Interviewer: The target is a DUF4926 domain-containing protein from Rhodospirillales: MSRHELPPRDDANRRLGIAIGWDRPLNTYFVQVLDPTRDEEEPGFEILWKGTAFGEILSVDDAIALVAPWAEIPTDLRVLLILDRIRTA

The starting binder is an antibody Fv, its heavy (HC) and light (LC) chains each numbered sequentially: VH: QVQLVQSGAEVKKPGASVKVSCKASGYTFIGRGIHWVRQAPGQGLEWMGRINRNNGDAKYAPRLQDRVTMTRDTSTSTVYMELSSLRSEDTAVYYCARKIFYPPRSEFVWGQGTTVTVSS VL: DVVMTQSPLSLPVTLGQPASISCKSSQSLSEEDLKERSNWFQQRPGQSPRRLINKASNRASGVPDRFSGSGSGTDFTLKISRVEAEDVGVYYCMQLGPSPSTFGQGTRLEIK

The two are predicted to dock like this:
């Protein structure tokens, strides 16, 4: 399993917890965007959570595209995510 | 690693009160709710309520709301559940539990349980 | 309050055989809300409960792939494809918030 925490894209998203990675048991990339300033029972706490079903996201580019509205994307992220999947094959 | 450590076993008489503590350690503050759940001998799980450990707001199961109070002490990362006017049917193991958001999954962490025995 | 009704309440199973546990909620919540908030817990004898499944089908960390969850609307199912001796215990479905949260009655799984 791999997990990369991403910096927010701008100050408006500074509060958000943003993560992307590879989940070997589910054979999927995953993405998560949470607003920890909200109570977990409130609407808006979980902004995005994909890659929770077997084989849901197999394209690294699709995973990055899903999280990109919220996060600054490091130039090496794509390569790191590909390597994570290969290393855990 | 998040752990929830509860106070020790209690023996009480009918009509008394019990206060069980639950101290959180390890992981940081994602997820603010601490749930309390009890289990009478040979019975299923009963949700008692939830406290927001950051602001102290609590919600209680309607069947218990007149007798249960949940509080917190932010300085010690501890929440408390107090049950008053105890009856023999309140004999149970009392658990605290919380949800943790750790990608790719969330976890639901349980304390070890506190046995409360109400007997005359 | 949402009532979660499990069946069966007692489930004797032969080692290596499949098992299936059903859970129904009493209220017609939106399919998204109910799917988002449904959980399955396992309690082995003498232990605290642990979560097996959240969001109807998502396995928790360390849960073997022989456990699977499915369902929508008011109906949810936990399946064990091949029961092992370590699977003995009581299984609970739970509707997790908004308050109040509620548990099913429990299903006792035993090896016969």
């Amino acid at each position: 399993m791999s997990r990369h925490e991403l910096p927010p894209r701008d100050d408006a998203n500074r509060r958000l917890g943003i993560a992307i990675g590879w989940d070997r048991p589910l054979n999927t990339y995953f993405v998560q965007v949470l607003d920890p300033t909200r109570d977990e029972e409130e609407p808006g706490f979980e902004i995005l959570w994909k890659g929770t079903a077997f084989g849901e996201i197999l394209s690294v580019d699709d995973a990055i595209a899903l999280v990109a509205p919220w996060a600054e994307i490091p130039t090496d992220l794509r390569v790191l995510l590909i390597l994570d999947r290969i290393r855990t094959a | 690693q998040v752990q929830l450590v509860q106070s020790g076993a209690e023996v009480k008489k009918p009509g008394a009160s019990v206060k069980v503590s639950c101290k959180a350690s390890g992981y940081t503050f994602i997820g603010r709710g601490i749930h309390w759940v009890r289990q009478a001998p040979g019975q299923g799980l009963e949700w008692m309520g939830r406290i927001n450990r950051n602001n102290g707001d609590a919600k209680y199961a309607p069947r218990l709301q007149d007798r249960v109070t949940m509080t917190r002490d932010t300085s010690t990362s501890t929440v408390y559940m107090e049950l008053s006017s105890l009856r023999s049917e309140d004999t149970a193991v009392y658990y605290c539990a919380r949800k943790i958001f750790y990608p790719p999954r969330s976890e639901f962490v349980w304390g070890q349980g506190t046995t409360v025995t109400v007997s005359s | 309050d949402v009532v979660m009704t499990q069946s069966p309440l007692s489930l004797p199973v032969t080692l290596g055989q499949p098992a299936s546990i059903s859970c129904k909620s009493s209220q017609s919540l939106s399919e998204e809300d109910l799917k988002e908030r449904s959980n399955w817990f396992q309690q082995r004898p003498g232990q605290s409960p642990r979560r097996l499944i959240n969001k109807a089908s998502n396995r928790a960390s360390g849960v073997p792939d022989r456990f699977s969850g499915s369902g929508s609307g008011t109906d949810f199912t936990l399946k064990i494809s091949r029961v092992e001796a370590e699977d003995v215990g009581v299984y609970y479905c739970m509707q997790l918030g908004p308050s109040p949260s509620t548990f099913g009655q429990g299903t006792r799984l035993e090896i016969k």

What is the site like?

Designer: It spans the target's helical Leu26, strand residues including Asp23, Phe30, Gln32, Leu34 and Trp49, and a loop carrying Asp39, Glu40, Glu41, Phe45 and Glu46. All structures and binding effects here are computed, and none has been tested experimentally.

Interviewer: Would you expect serine in place of HC Tyr102, in CDR-H3, to help engagement?

Designer: Yes, it should help greatly. The starting design has no reliably modelled binding position. Serine makes no lasting target contact, so the benefit probably comes from removing bulk. This variant becomes the incumbent, the design to beat.

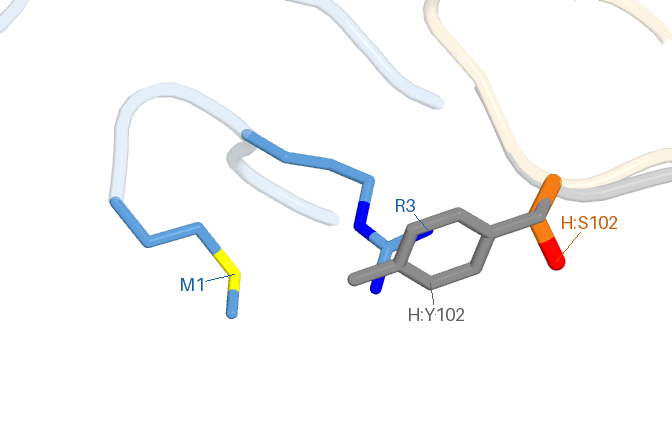
Serine (orange) in place of HC Tyr102 (gray), with target Met1 and Arg3 in blue. These views use one predicted model apiece and draw its polar contacts as dashes; some don't hold up in repeat predictions, and the text doesn't count them.

Interviewer: Is leucine in place of HC Arg105, in the same loop, a downgrade?

Designer: No, a predicted upgrade, and it is kept. Arginine forms a salt bridge with target Asp23 and rests against Leu26. Leucine gives up the bridge but lies against target Leu26 and Thr52, while HC Pro104 also reaches Leu26. The added nonpolar contact may compensate.

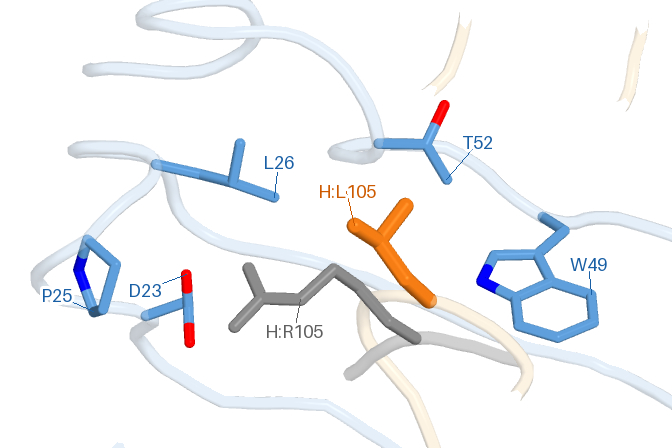
Leucine in place of HC Arg105, with target Asp23, Leu26 and Thr52.

Interviewer: With arginine in place of HC Pro104, does the binder become less sticky?

Designer: Yes, far less sticky, by prediction. Proline nestles against target Asp23, Leu26 and Phe30, and its backbone hydrogen-bonds to Trp49. Arginine leaves the complex uncertain, suggesting that a long, charged chain cannot replace that compact ring.

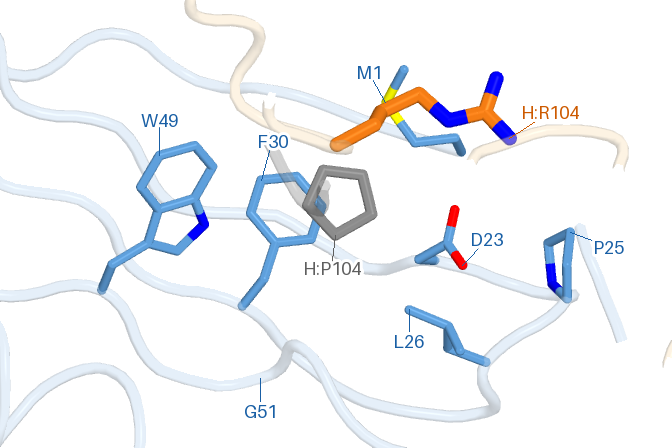
Arginine in place of HC Pro104, overlaid on the earlier pose, with target Asp23, Leu26 and Phe30.

Interviewer: Should glycine in place of HC Ser106 help engagement?

Designer: Yes, it should, and it joins the incumbent. Both residues only graze target Trp49, so contacts don't explain the gain. Glycine may let CDR-H3 bend more comfortably.

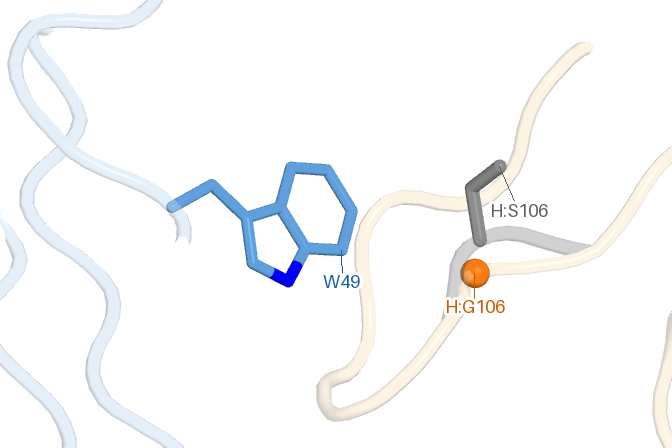
Glycine in place of HC Ser106, with target Trp49.

Interviewer: Is putting arginine back in place of HC Leu105 a downgrade?

Designer: No, essentially a lateral move in the predictions. The salt bridge to target Asp23 returns, while the Thr52 contact goes and HC Pro104 leaves target Leu26. With HC Gly106 present, charge pairing and packing seem to trade evenly. Leucine stays.

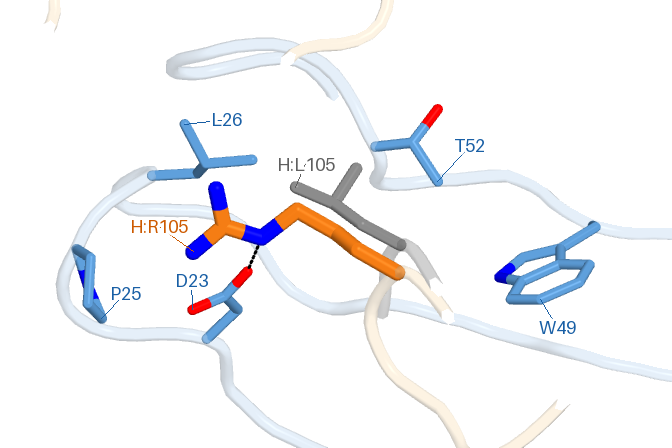
Arginine in place of HC Leu105, with target Asp23, Leu26 and Thr52.

Interviewer: Does aspartate in place of HC Phe101, also in CDR-H3, reduce stickiness?

Designer: Yes, predicted binding falls sharply. Phenylalanine sits against target Leu34, Glu40, Phe45 and Trp49, with a backbone hydrogen bond to Gln32. With aspartate, no dependable arrangement emerges, plausibly because it strips away hydrophobic packing and brings negative charge near Glu40.

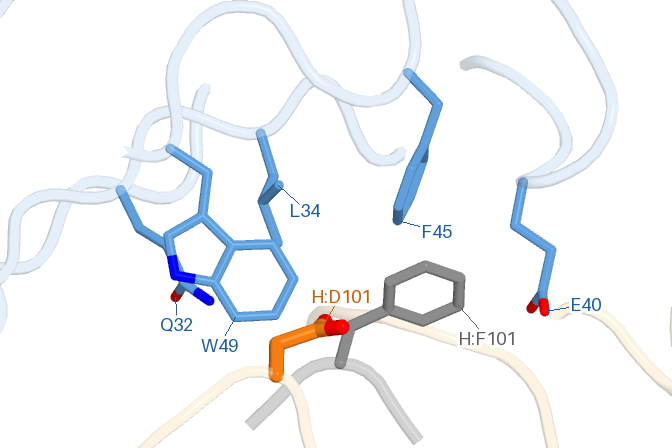
Aspartate in place of HC Phe101, with target Leu34, Glu40, Phe45 and Trp49.

Interviewer: Would aspartate in place of LC Ser99, in CDR-L3, help?

Designer: No, it should hinder engagement severely. Serine hydrogen-bonds to target Glu41 through both backbone and side chain. Aspartate instead sets a like charge beside that glutamate, probably repelling it, and HC Arg50 loses its salt bridge to target Glu40.

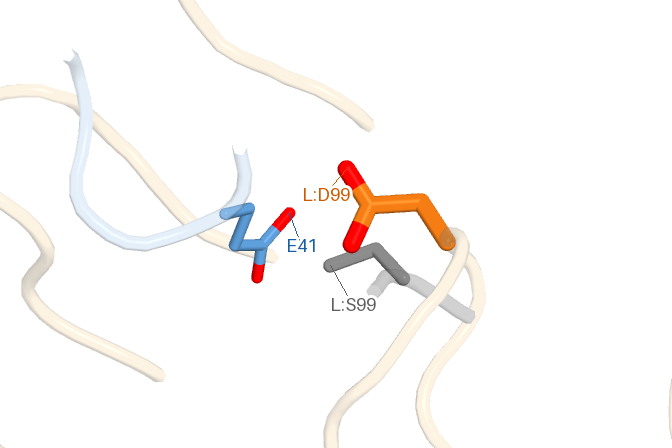
Aspartate in place of LC Ser99, with target Glu41.

Interviewer: Should arginine in place of HC His35, in CDR-H1, count as a downgrade?

Designer: No, the predictions are about level, so histidine stays. Histidine brushes target Glu41, and arginine brushes Glu40 and Glu41 without forming a salt bridge. Elsewhere, partners simply swap: target Glu46 passes from LC Lys55 to LC Lys35, and target Thr52 from LC Asn58 to LC Lys55.

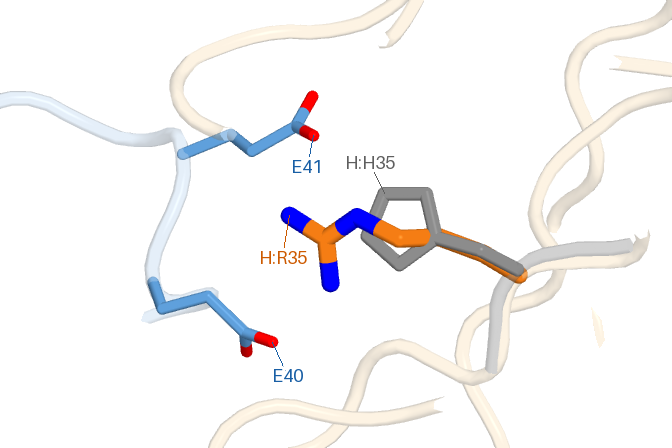
Arginine in place of HC His35, with target Glu40 and Glu41.

Interviewer: Is the binder less sticky with leucine in place of HC Ser102?

Designer: Yes, it is expected to be much less so. Serine now skims target Gln32 and Trp49. Leucine only skims Arg3, and HC Pro104 loses contact with target Leu26. Taken with tyrosine, this suggests that bulk here disturbs how the loop sits.

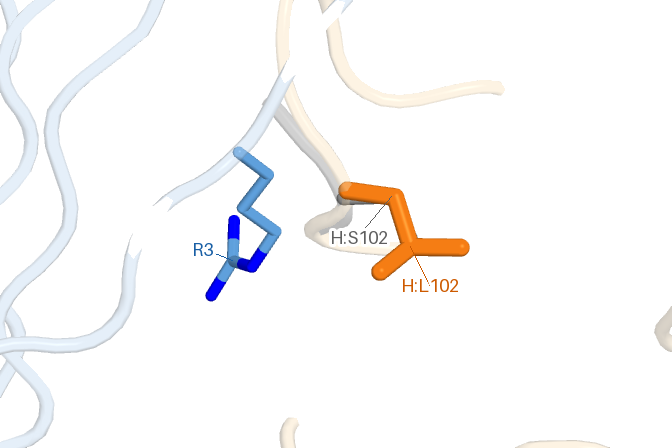
Leucine in place of HC Ser102, with target Arg3.

Interviewer: Would you expect glutamate in place of LC Ser99 to aid engagement?

Designer: No, it should be a major hindrance. The hydrogen bonds to target Glu41 vanish, and glutamate finds no stable partner. HC Arg32 gains a salt bridge to target Asp39, but HC Arg50 loses those to Asp39 and Glu40. Neither acid seems to suit this acidic loop.

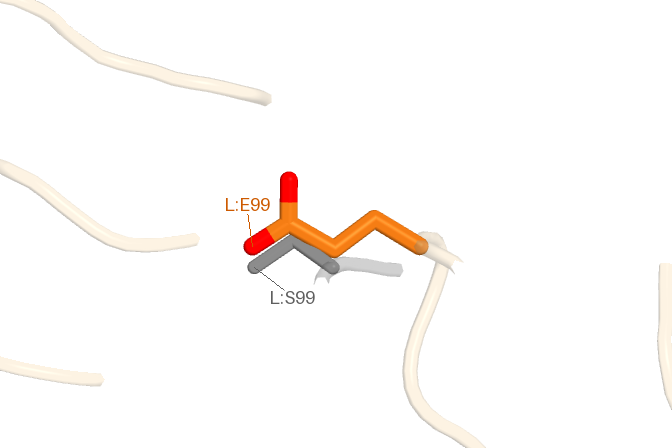
Glutamate in place of LC Ser99, with the old binder overlaid on the new pose and no target residue near enough to draw.

Interviewer: Is asparagine in place of HC Pro104 a downgrade?

Designer: Yes, a large predicted one. The binder can no longer be placed with confidence. As with arginine, the likely cost is proline's rigid backbone and its fit against target Asp23, Leu26 and Phe30.

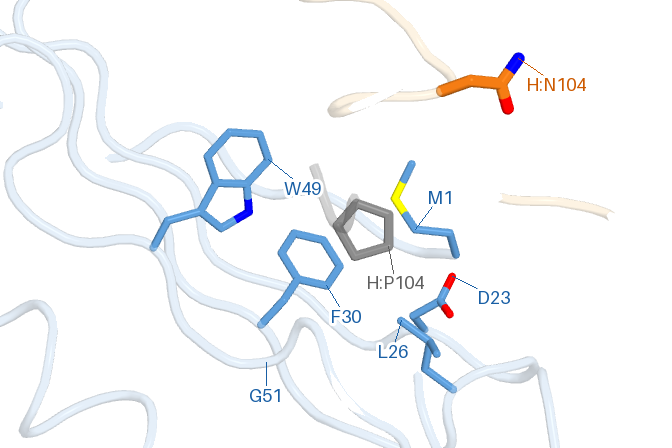
Asparagine in place of HC Pro104, overlaid on the earlier pose, with target Asp23, Leu26 and Phe30.

Interviewer: Does histidine in place of HC Arg50, in CDR-H2, make the binder less sticky?

Designer: Yes, far less in the model. Arginine forms salt bridges with target Asp39, Glu40 and Glu41, and lies along Glu41. Histidine, shorter and mostly neutral, presumably cannot hold that cluster, and no convincing complex results.

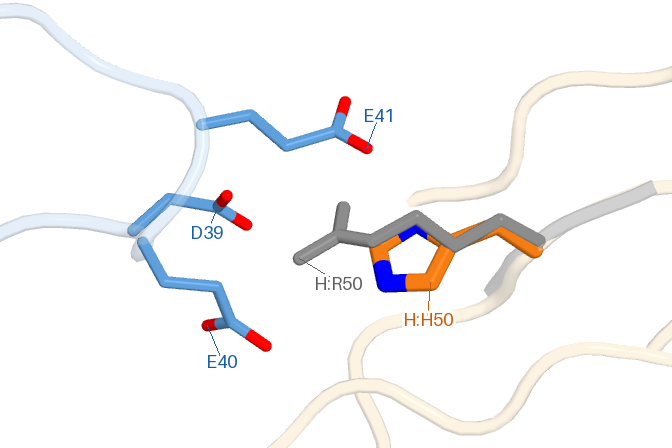
Histidine in place of HC Arg50, overlaid on the earlier pose, with target Asp39, Glu40 and Glu41.

Interviewer: The next step puts serine in place of HC Gly31, in CDR-H1. Should that help?

Designer: No, it should hinder engagement badly. Either residue makes only glancing contact with target Glu40, so the contacts offer no explanation. The loop may need a backbone shape that favors glycine.

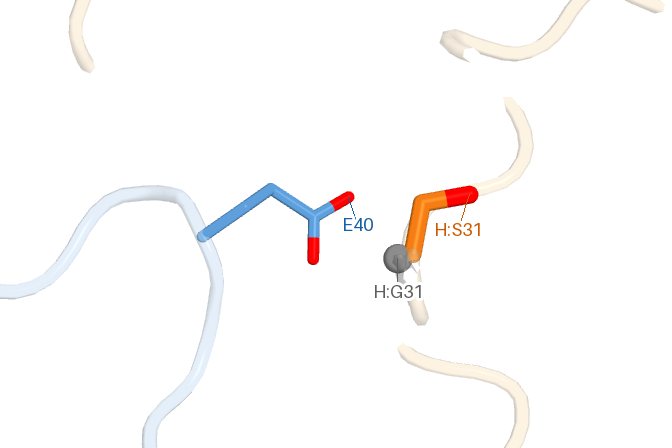
Serine in place of HC Gly31, with target Glu40.

Interviewer: Is aspartate in place of HC Gly31 a downgrade from the incumbent?

Designer: Yes, a steep one by prediction, with no trustworthy binding position. Like serine, it sacrifices glycine's backbone freedom, and repulsion from target Glu40 may add to the cost.

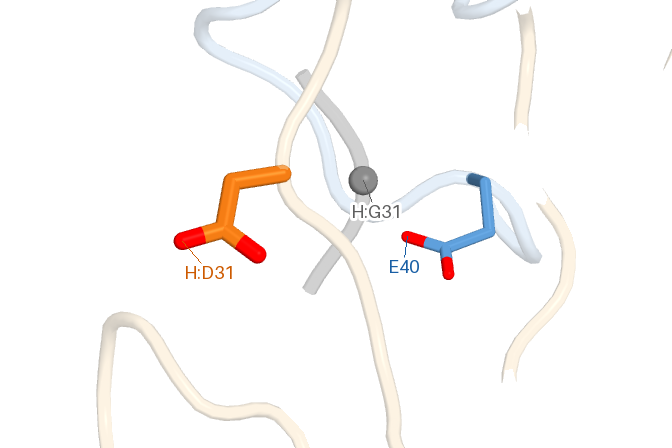
Aspartate in place of HC Gly31, overlaid on the earlier pose, with target Glu40.

Interviewer: With proline in place of HC Leu105, does stickiness drop?

Designer: Yes, a large drop is expected. Proline keeps the contacts with target Leu26 and Thr52 and adds Trp49. However, HC Pro103 loses target Gln32, HC Pro104 loses target Asp23, and HC Arg32 shifts a hydrogen bond from the target's Thr37 backbone to Arg38's. A third consecutive proline may distort CDR-H3.

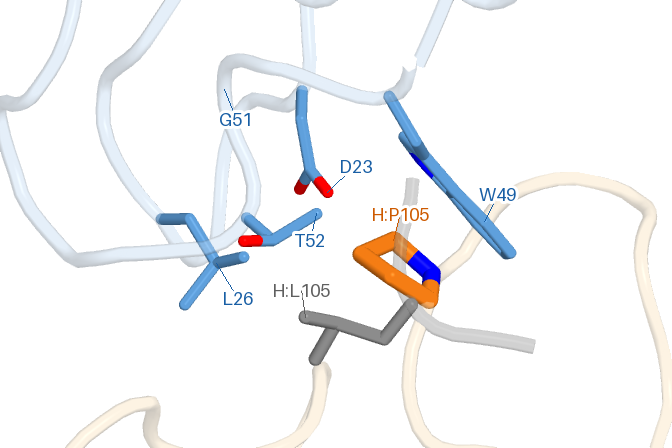
Proline in place of HC Leu105, with target Leu26, Trp49 and Thr52.

Interviewer: Would tyrosine in place of LC Glu36, in CDR-L1, help engagement?

Designer: No, it should hinder it. Glutamate sits near the like charge of target Glu46, whereas tyrosine hydrogen-bonds to that residue. The exchange looks favorable, so these contacts don't account for the result.

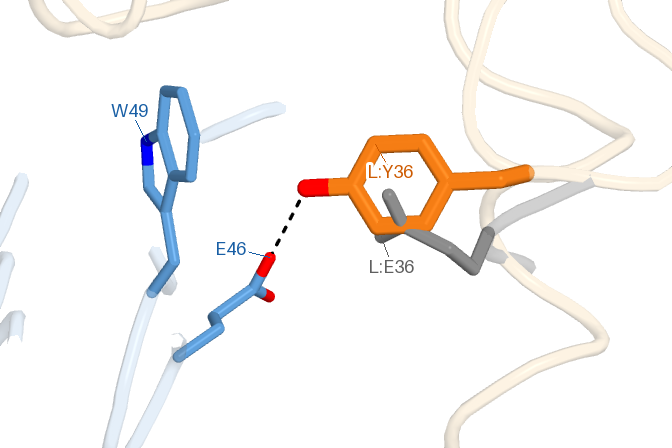
Tyrosine in place of LC Glu36, with target Glu46 and Trp49.

Interviewer: Which design comes out best overall?

Designer: The one with HC Ser102, Leu105 and Gly106, predicted to bind far better than the start: VH: QVQLVQSGAEVKKPGASVKVSCKASGYTFIGRGIHWVRQAPGQGLEWMGRINRNNGDAKYAPRLQDRVTMTRDTSTSTVYMELSSLRSEDTAVYYCARKIFSPPLGEFVWGQGTTVTVSS VL: DVVMTQSPLSLPVTLGQPASISCKSSQSLSEEDLKERSNWFQQRPGQSPRRLINKASNRASGVPDRFSGSGSGTDFTLKISRVEAEDVGVYYCMQLGPSPSTFGQGTRLEIK

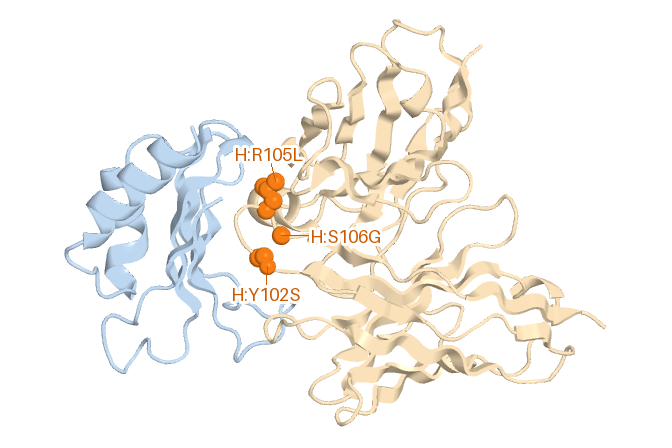
The final complex, with the target pale blue, the binder pale orange and side chains that differ from the start as orange spheres.

Interviewer: What does this target want from a binder?

Designer: The predictions favor hydrophobic packing from CDR-H3: aromatic HC Phe101 against target Leu34, Phe45 and Trp49, and compact HC Pro103 and Pro104 around target Phe30. They prefer small residues at HC 102 and 106, and with that glycine present, HC 105 accepts leucine or arginine.

At the target's Asp39 to Glu41 stretch, they favor positive charge and hydrogen bonds, notably from HC Arg50 and neutral LC Ser99, with glycine at HC 31. They argue against acids at HC 31, HC 101 and LC 99, bulk at HC 102, replacing HC Pro104, proline at HC 105 and tyrosine at LC 36.